The target is a DUF309 domain-containing protein from Shouchella.

Target sequence: MYKQRYLDFLYYFHAKRDYFECHEVLEAEWKSVPKDKRASYWVTLIQLAVALYHERRGNIKGAAILYRRLLKRVPAEANALYELGINARALKQDMKARLAHLGSSCFEDYNLPLWDTALLAACQRHAGKSWCAPSNLADAQLIHKHILRNRNGQ

Starting antibody Fv: VH: QVQLVQSGAEVKKPGSSVKVSCKASGGTFTDGYVSWVRQAPGQGLEYLGEVDPSDGMTNYNKKFKGRVTITADKSTSTAYMELSSLRSEDTAVYYCARSLDSKSRLPSTLEYWGQGTMVTVSS VL: DVVMTQSPLSLPVTLGQPASISCRSSQSLLYSKGNNALNWFQQRPGQSPRRLIYKASNRSSGVPDRFSGSGSGTDFTLKISRVEAEDVGVYYCMQNLKPPITFGQGTKLEIK

The two are predicted to dock like this:
Amino acid sequence: MYKQRYLDFLYYFHAKRDYFECHEVLEAEWKSVPKDKRASYWVTLIQLAVALYHERRGNIKGAAILYRRLLKRVPAEANALYELGINARALKQDMKARLAHLGSSCFEDYNLPLWDTALLAACQRHAGKSWCAPSNLADAQLIHKHILRNRNGQ
Amino acid sequence: QVQLVQSGAEVKKPGSSVKVSCKASGGTFTDGYVSWVRQAPGQGLEYLGEVDPSDGMTNYNKKFKGRVTITADKSTSTAYMELSSLRSEDTAVYYCARSLDSKSRLPSTLEYWGQGTMVTVSS
Amino acid sequence: DVVMTQSPLSLPVTLGQPASISCRSSQSLLYSKGNNALNWFQQRPGQSPRRLIYKASNRSSGVPDRFSGSGSGTDFTLKISRVEAEDVGVYYCMQNLKPPITFGQGTKLEIK
């Protein structure tokens, strides 16, 4: 069973392309326990959302910093990411490729590689046609929505 | 020609550790994971875990929680598997295996296998 | 973990006759259109395992064409069209959809 805030993150990430809400919902989950018990993999998923936010806005330097950080974090957290239904091997490969081509083409949305087919099917049923829909790049309130960075995930 | 050559047989006491090596040749060492599989006498195959030599990323079978450590040394093209707190039921042949499929999104299909290393834990 | 179940576990066969081994997974191994994360291995007596089939139906290099794999989703079959003496050994199915990699129990093929 997956936590509701994680399911909400998957929806915001894939259906709404709302990286601010991705950050907010996972930060709430991350902060729901004492500091010494906080799971670092929530921070990893937050940093992925923030990297995409920066890339979509054209902040290539900011996005590059975060993708490089993800290339260290994802391997270190591979088992935990697999438990969240994410194919960590594929995610690592995708972040490598994305970093290598950063700034050389138009922004393309990213879809998490979900190995858990039951989770994927549930997400698809919930979001319908919105599942993995591209960002509405004309929606200035979505694209420029602030991501508040009040805390480091360490 | 891809080849995997493992270290020799080991006899160990309960409670000790064993470290088995797997030297790879042929092909590029960082172009695929190295996986470890064991087989107890008369029994089936059991996956222990794997390592990506390019960055040290590992995946472990939870059954062995905390007892298995898998590493890779790019400079010698050698992978290692260490099993700690040995018990008599750890008596098995230990294999390394791999595929040169670094662009695959899936775990290895275990195309190439080492010759196996017998580890006997004497009770 | 994905559970892999083989049948039969023991398979005596007359030389020159066909053999068939079934493998069932606890969840679908279909990961993209037409692609299944299912592999077959042969282990001859005293030898390391050898990959026979990958992606359910693709023969590995050097594997005789009398070996074929079929199936999709949760049900898979390895067929040997004409069993030869060198086919004696234990056959395993294996899923590589997600870690941990898991194997079936094995099917011991023997000549009657």

All structures and binding effects here are computed predictions, with no experimental measurement behind them.

## Round 1: heavy-chain Lys103Asp

Lys103Asp reverses a charge in heavy-chain CDR-H3 (residues are numbered sequentially along each chain), where the lysine only grazes target Gln93. The mutation is computed to be unfavorable, and the starting design is kept.

The aspartate finds no lasting partner. Nearby, backbone hydrogen bonds disappear between heavy-chain Asp101 and target Arg89, and between heavy-chain Ser102 and target Gln93. The new charge may shift the loop, though these losses need not be the cause of the setback.

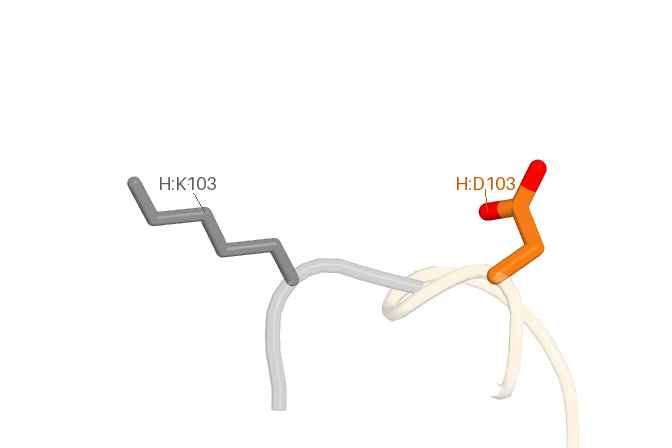
Heavy-chain Lys103Asp, with the old binder laid onto the new pose, shows the old side chain in gray and the new in orange; target residues, blue in close-ups, are too distant to be drawn. The close-ups each come from a single predicted structure, whose polar contacts are dashed; only those that persist from model to model count as bonds in the text.

## Round 2: heavy-chain Arg105Gln + light-chain Pro99Met

Heavy-chain Arg105, in CDR-H3, forms a salt bridge with target Asp94, rests against Ala90 and makes a backbone hydrogen bond to Asn87. Light-chain Pro99, in CDR-L3, lies against target Tyr82. Arg105Gln + Pro99Met comes out far behind the starting design in the prediction.

The methionine still meets target Tyr82, and the glutamine still meets Ala90, but it offers Asp94 only a hydrogen bond and lacks the link to Asn87. Other CDR-H3 backbone bonds to target Arg89 and Gln93 also go. Removing the positive charge opposite Asp94 is a plausible cause, but replacing a rigid proline could also matter.

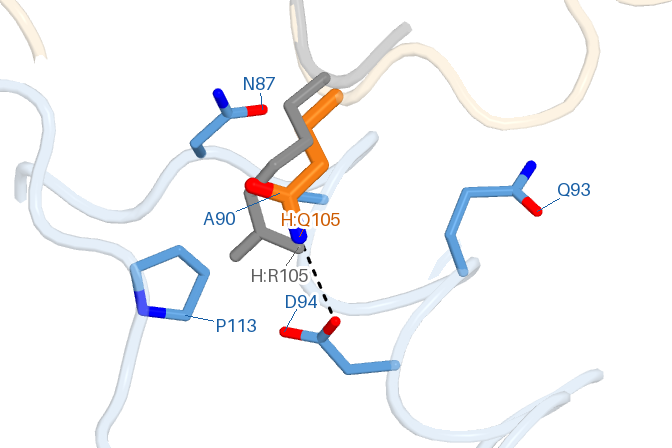
Heavy-chain Arg105Gln is shown with target Asn87, Ala90, Gln93, Asp94 and Pro113.

## Round 3: heavy-chain Tyr33Asp + Ser108Gly

Both mutated heavy-chain positions face target Arg89: Tyr33 of CDR-H1 packs against it, and Ser108 of CDR-H3 brushes it. Tyr33Asp + Ser108Gly leaves the prediction about level and is not carried forward.

The aspartate forms a salt bridge with Arg89, the glycine makes no stable contact, and heavy-chain Asp101 loses its backbone bond to that arginine. The new charge pair may roughly repay the lost packing.

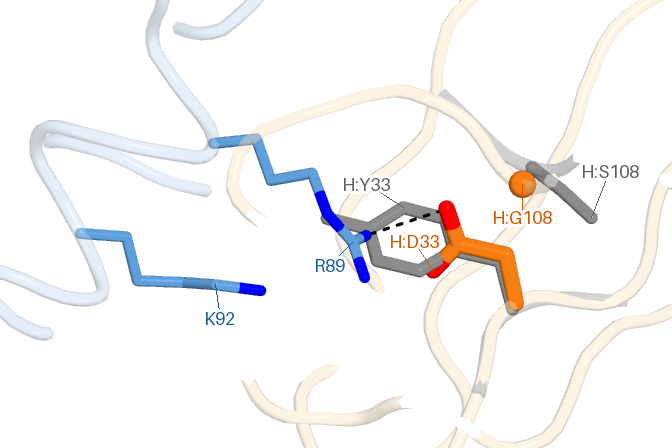
Heavy-chain Tyr33Asp + Ser108Gly is shown with target Arg89 and Lys92.

## Round 4: heavy-chain Asp55Tyr + Ser108Ala

Heavy-chain Asp55, in CDR-H2, lies against target Lys92 and forms a salt bridge with it, while heavy-chain Ser108 has only its glancing contact with target Arg89. Asp55Tyr + Ser108Ala is computed to be strongly unfavorable relative to the starting design.

The variant cannot be placed reliably on the target, so its contacts are unknown. Exchanging a charged partner of Lys92 for a bulky neutral ring is the likelier problem, although neither mutation is tested alone.

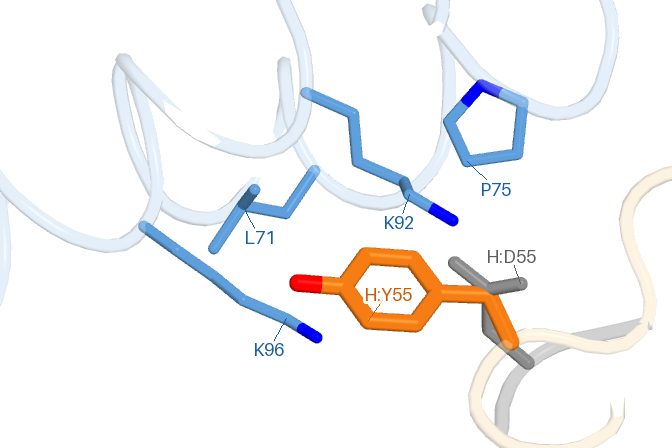
Heavy-chain Asp55Tyr, laid onto the earlier design's pose, is shown with target Leu71, Pro75, Lys92 and Lys96.

## Round 5: heavy-chain Leu106Ile

Leu106Ile moves a side-chain branch in heavy-chain CDR-H3, at a residue that makes a backbone hydrogen bond to target Arg89. The computed result is essentially unchanged, so the starting design stays.

Isoleucine keeps that bond, and heavy-chain Tyr33 gains a hydrogen bond to target Lys92. A contact made through the backbone probably depends little on the side chain's exact shape.

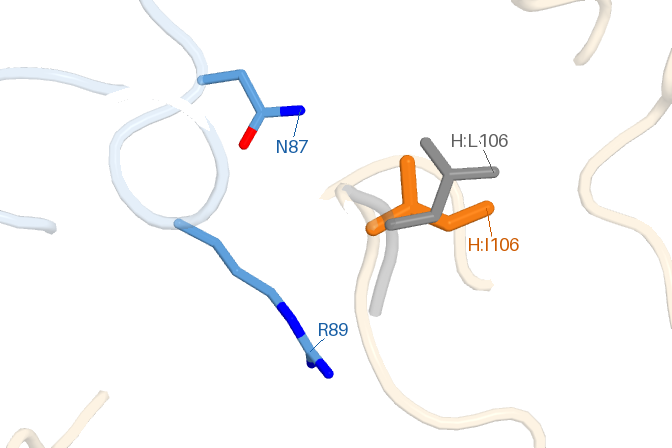
Heavy-chain Leu106Ile is shown with target Asn87 and Arg89.

## Round 6: light-chain Lys98Gln

Lys98Gln removes a positive charge from light-chain CDR-L3, where the lysine lies against target Trp115. It comes out ahead in the prediction and becomes the best design so far.

Glutamine preserves the contact with Trp115. On the heavy chain, Glu50 gains a salt bridge with target Arg89, Tyr33 gains a hydrogen bond to target Lys92, and Asp55 shifts its packing from target Lys92 to Pro75. Heavy-chain Ser104 loses its backbone bond to target Gln93. A neutral amide may be easier to bury beside the tryptophan, and the distant changes suggest that the whole interface settles a little differently.

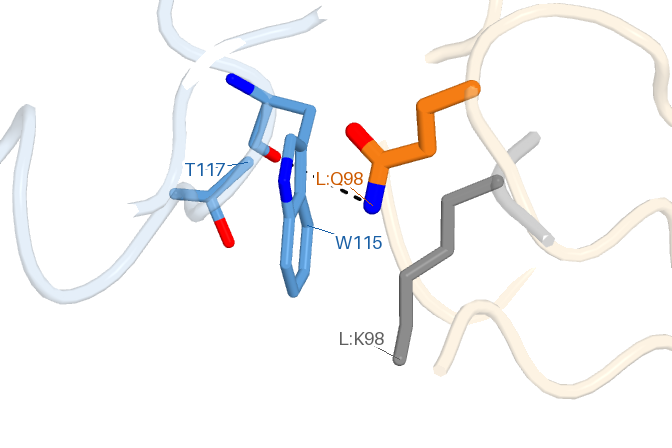
Light-chain Lys98Gln is shown with target Trp115 and Thr117.

## Round 7: heavy-chain Met57Leu

Heavy-chain Met57, in CDR-H2, covers a target patch formed by Pro75, Ala78, Ala88, Arg89 and Lys92. Against the best design so far, which now carries light-chain Gln98, Met57Leu is computed to be unfavorable.

Leucine retains most of the patch but no longer reaches Arg89. Both side chains are hydrophobic, so the shorter, branched shape is the likely drawback.

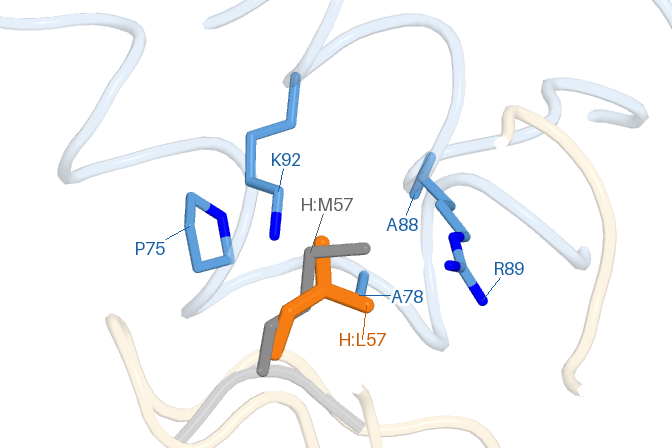
Heavy-chain Met57Leu is shown with target Pro75, Ala78, Ala88, Arg89 and Lys92.

## Round 8: heavy-chain Lys103Asp + Pro107Gly

Lys103Asp returns together with Pro107Gly in heavy-chain CDR-H3, where the lysine skims target Gln93 and the proline skims target Arg89. The pair comes out about even with the best design so far in the prediction and is not kept.

The aspartate again has no steady partner, and the glycine remains at the edge of Arg89. Heavy-chain Asp101 loses its salt bridge and backbone bond to Arg89. Target Gln93 loses its bond with heavy-chain Ser102 but gains packing from Ser104. The contacts do not explain why this pair is tolerated when Lys103Asp alone is not; either the glycine or the altered light chain could be responsible.

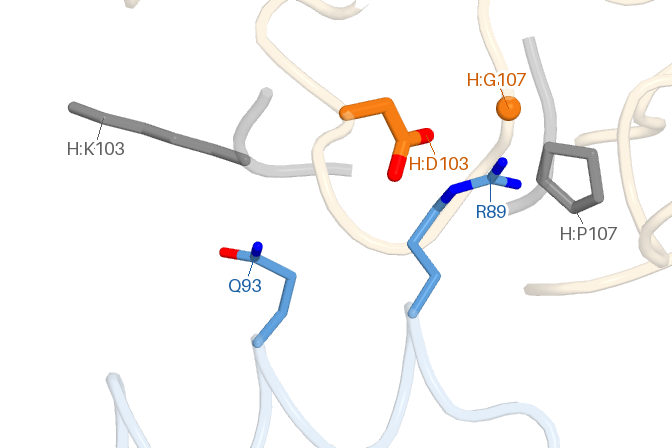
Heavy-chain Lys103Asp + Pro107Gly is shown with target Arg89 and Gln93.

## Round 9: heavy-chain Met57Tyr

Met57Tyr puts an aromatic ring where the heavy-chain methionine spans target Pro75, Ala78, Ala88, Arg89 and Lys92. The mutation is computed to be neutral, and methionine is retained.

Tyrosine covers the same patch and adds a hydrogen bond to the backbone of Arg89. Taken with the leucine result, this suggests that reaching across the whole patch matters more than the type of side chain that does so.

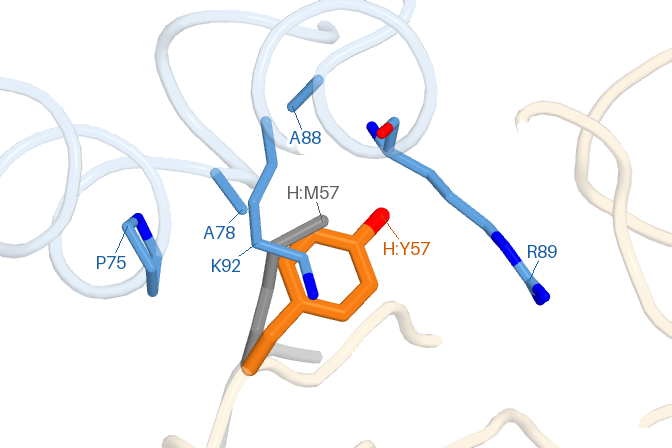
Heavy-chain Met57Tyr is shown with target Pro75, Ala78, Ala88, Arg89 and Lys92.

## Round 10: heavy-chain Asp52Gln

Heavy-chain Asp52, in CDR-H2, forms a salt bridge with target Lys92. With Asp52Gln, the design comes out behind the best design so far in the prediction.

Glutamine holds Lys92 through a hydrogen bond instead. Heavy-chain Tyr33 moves its hydrogen bond from Lys92 to target Arg89, heavy-chain Asp101 loses its salt bridge with Arg89, and heavy-chain Ser104 regains its backbone bond to target Gln93. A neutral amide appears to be an incomplete substitute for a negative charge beside this lysine.

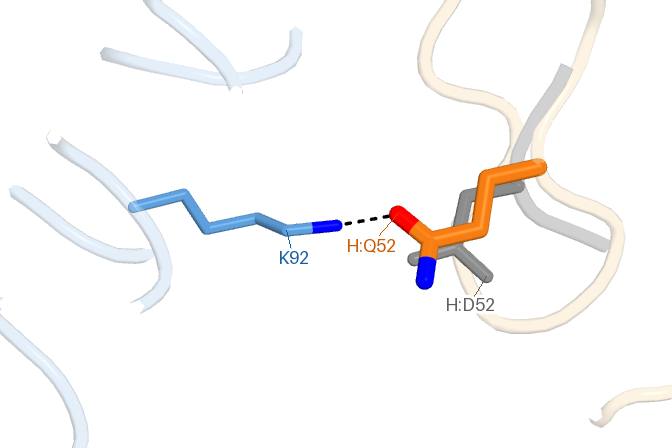
Heavy-chain Asp52Gln is shown with target Lys92.

## Round 11: heavy-chain Tyr33Glu

Tyr33Glu replaces the heavy-chain ring that rests on target Arg89 and now also hydrogen-bonds to target Lys92. The prediction shows no clear difference, and tyrosine stays.

The glutamate forms a salt bridge with Arg89, but heavy-chain Glu50 and Asp101 lose theirs, and Asp101 also loses its backbone bond. As with aspartate at this position, an added acid seems to exchange contacts around Arg89 without a net gain.

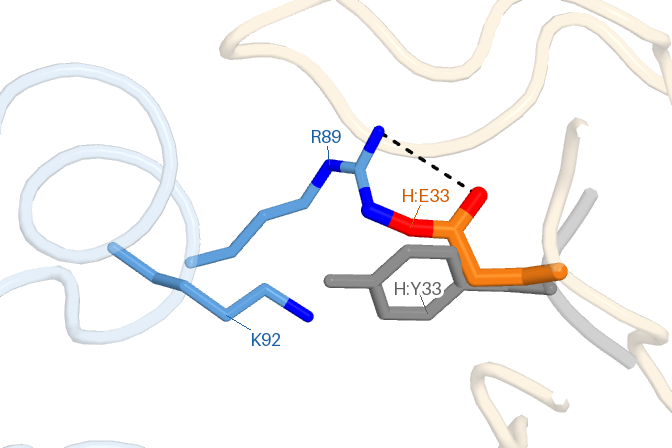
Heavy-chain Tyr33Glu is shown with target Arg89 and Lys92.

## Round 12: heavy-chain Leu106Tyr + light-chain Ser32Lys

Heavy-chain Leu106 makes a backbone hydrogen bond to target Arg89, while light-chain Ser32, in CDR-L1, has no persistent contact with the target. Leu106Tyr + Ser32Lys is computed to be favorable, and both mutations join the best design so far.

The tyrosine keeps the backbone bond, and the lysine finds no steady partner. Elsewhere, heavy-chain Arg105 gains packing against target Gln93, and light-chain Pro99 against target Asn87. The benefit may be indirect, through loop positioning, and cannot be assigned to either mutation.

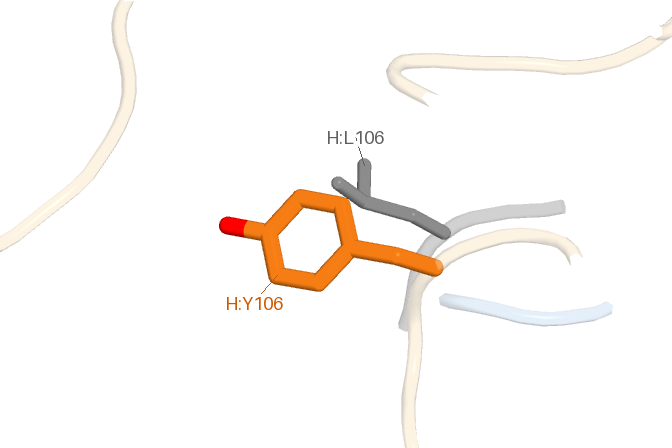
Heavy-chain Leu106Tyr is shown, with no target residue near enough to be drawn.

## Round 13: heavy-chain Asp52Tyr

Asp52Tyr exchanges the heavy-chain acid paired with target Lys92 for a phenol ring. It comes out far behind the updated best design so far in the prediction.

The tyrosine makes no stable target contact. Heavy-chain Tyr33 loses its hydrogen bond to Lys92, and light-chain Gln98 loses one to the backbone of target Trp115. Heavy-chain Arg105 trades packing on target Gln93 for a backbone bond to Asn87. Added bulk probably compounds the loss of charge, since the penalty exceeds that of glutamine.

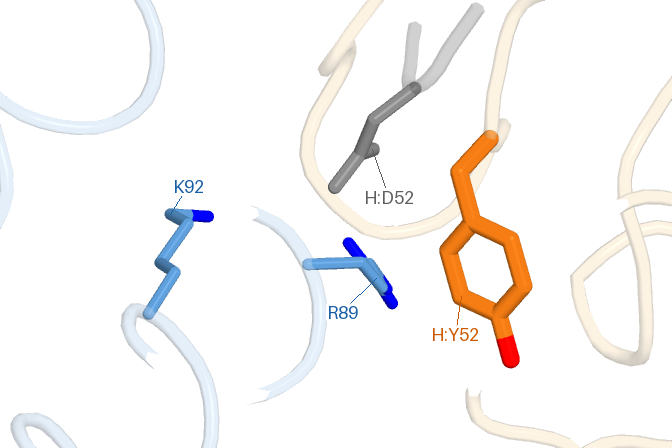
Heavy-chain Asp52Tyr is shown with target Arg89 and Lys92.

## Round 14: heavy-chain Asp52Trp

Asp52Trp places an indole at the same heavy-chain site, again replacing the salt-bridge partner of target Lys92. The effect is computed to be strongly unfavorable, and aspartate is kept.

Tryptophan leans on target Arg89 and does not engage Lys92. Heavy-chain Asp55 gains a salt bridge with Arg89 and leaves target Pro75, while heavy-chain Glu50 loses its bridge to Arg89 and Tyr33 its bond to Lys92. The new packing apparently cannot make up for a small, well-placed acid.

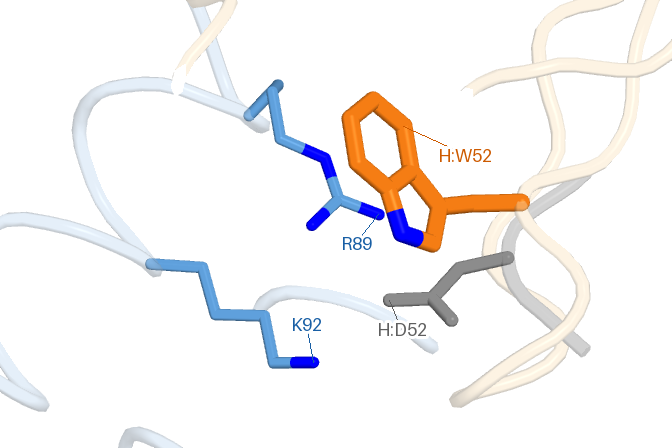
Heavy-chain Asp52Trp is shown with target Arg89 and Lys92.

## Final design and target preferences

The best design overall comes from round 12. It carries heavy-chain Leu106Tyr and light-chain Ser32Lys + Lys98Gln, comes out ahead of the starting design in the prediction, and has a confidently modelled interface.

Final sequence: VH: QVQLVQSGAEVKKPGSSVKVSCKASGGTFTDGYVSWVRQAPGQGLEYLGEVDPSDGMTNYNKKFKGRVTITADKSTSTAYMELSSLRSEDTAVYYCARSLDSKSRYPSTLEYWGQGTMVTVSS VL: DVVMTQSPLSLPVTLGQPASISCRSSQSLLYKKGNNALNWFQQRPGQSPRRLIYKASNRSSGVPDRFSGSGSGTDFTLKISRVEAEDVGVYYCMQNLQPPITFGQGTKLEIK

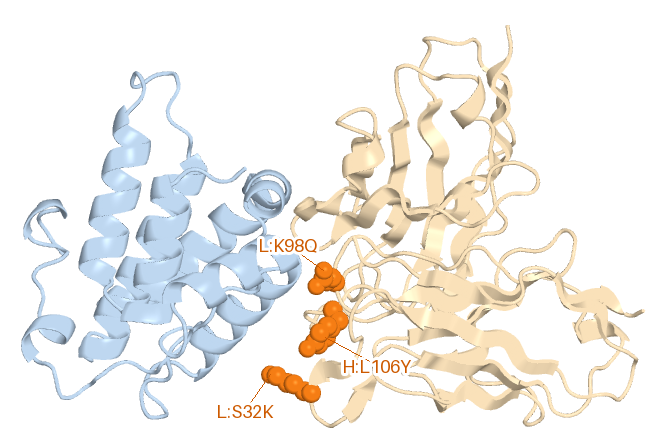
The final complex shows the target in pale blue and the binder in pale orange, with side chains that differ from the start as orange spheres.

The predictions favor a binder that surrounds target Arg89 and Lys92 with acids: heavy-chain Glu50 and Asp101 for the arginine, and heavy-chain Asp52 and Asp55 for the lysine. The case for a small acid is clearest at position 52, where every replacement tried is unfavorable. Heavy-chain Tyr33 contacts both target residues, and a further acid there brings no computed gain. Heavy-chain position 57 favors a long, largely nonpolar side chain, methionine or tyrosine, that spans the target patch from Pro75 to Arg89.

Around this core, heavy-chain Thr58 and Tyr60 meet target Asn79, CDR-H3 makes backbone bonds to target Arg89 and Gln93, and heavy-chain Arg105 supplies a positive charge for target Asp94. Heavy-chain position 106 keeps its backbone bond as leucine, isoleucine or tyrosine. Beside target Trp115, light-chain position 98 favors neutral glutamine over lysine.

On the heavy chain, the predictions argue against aromatic residues at position 52, leucine at 57 and Lys103Asp on its own. They also favor keeping Asp55 and Arg105, although that evidence comes only from paired mutations.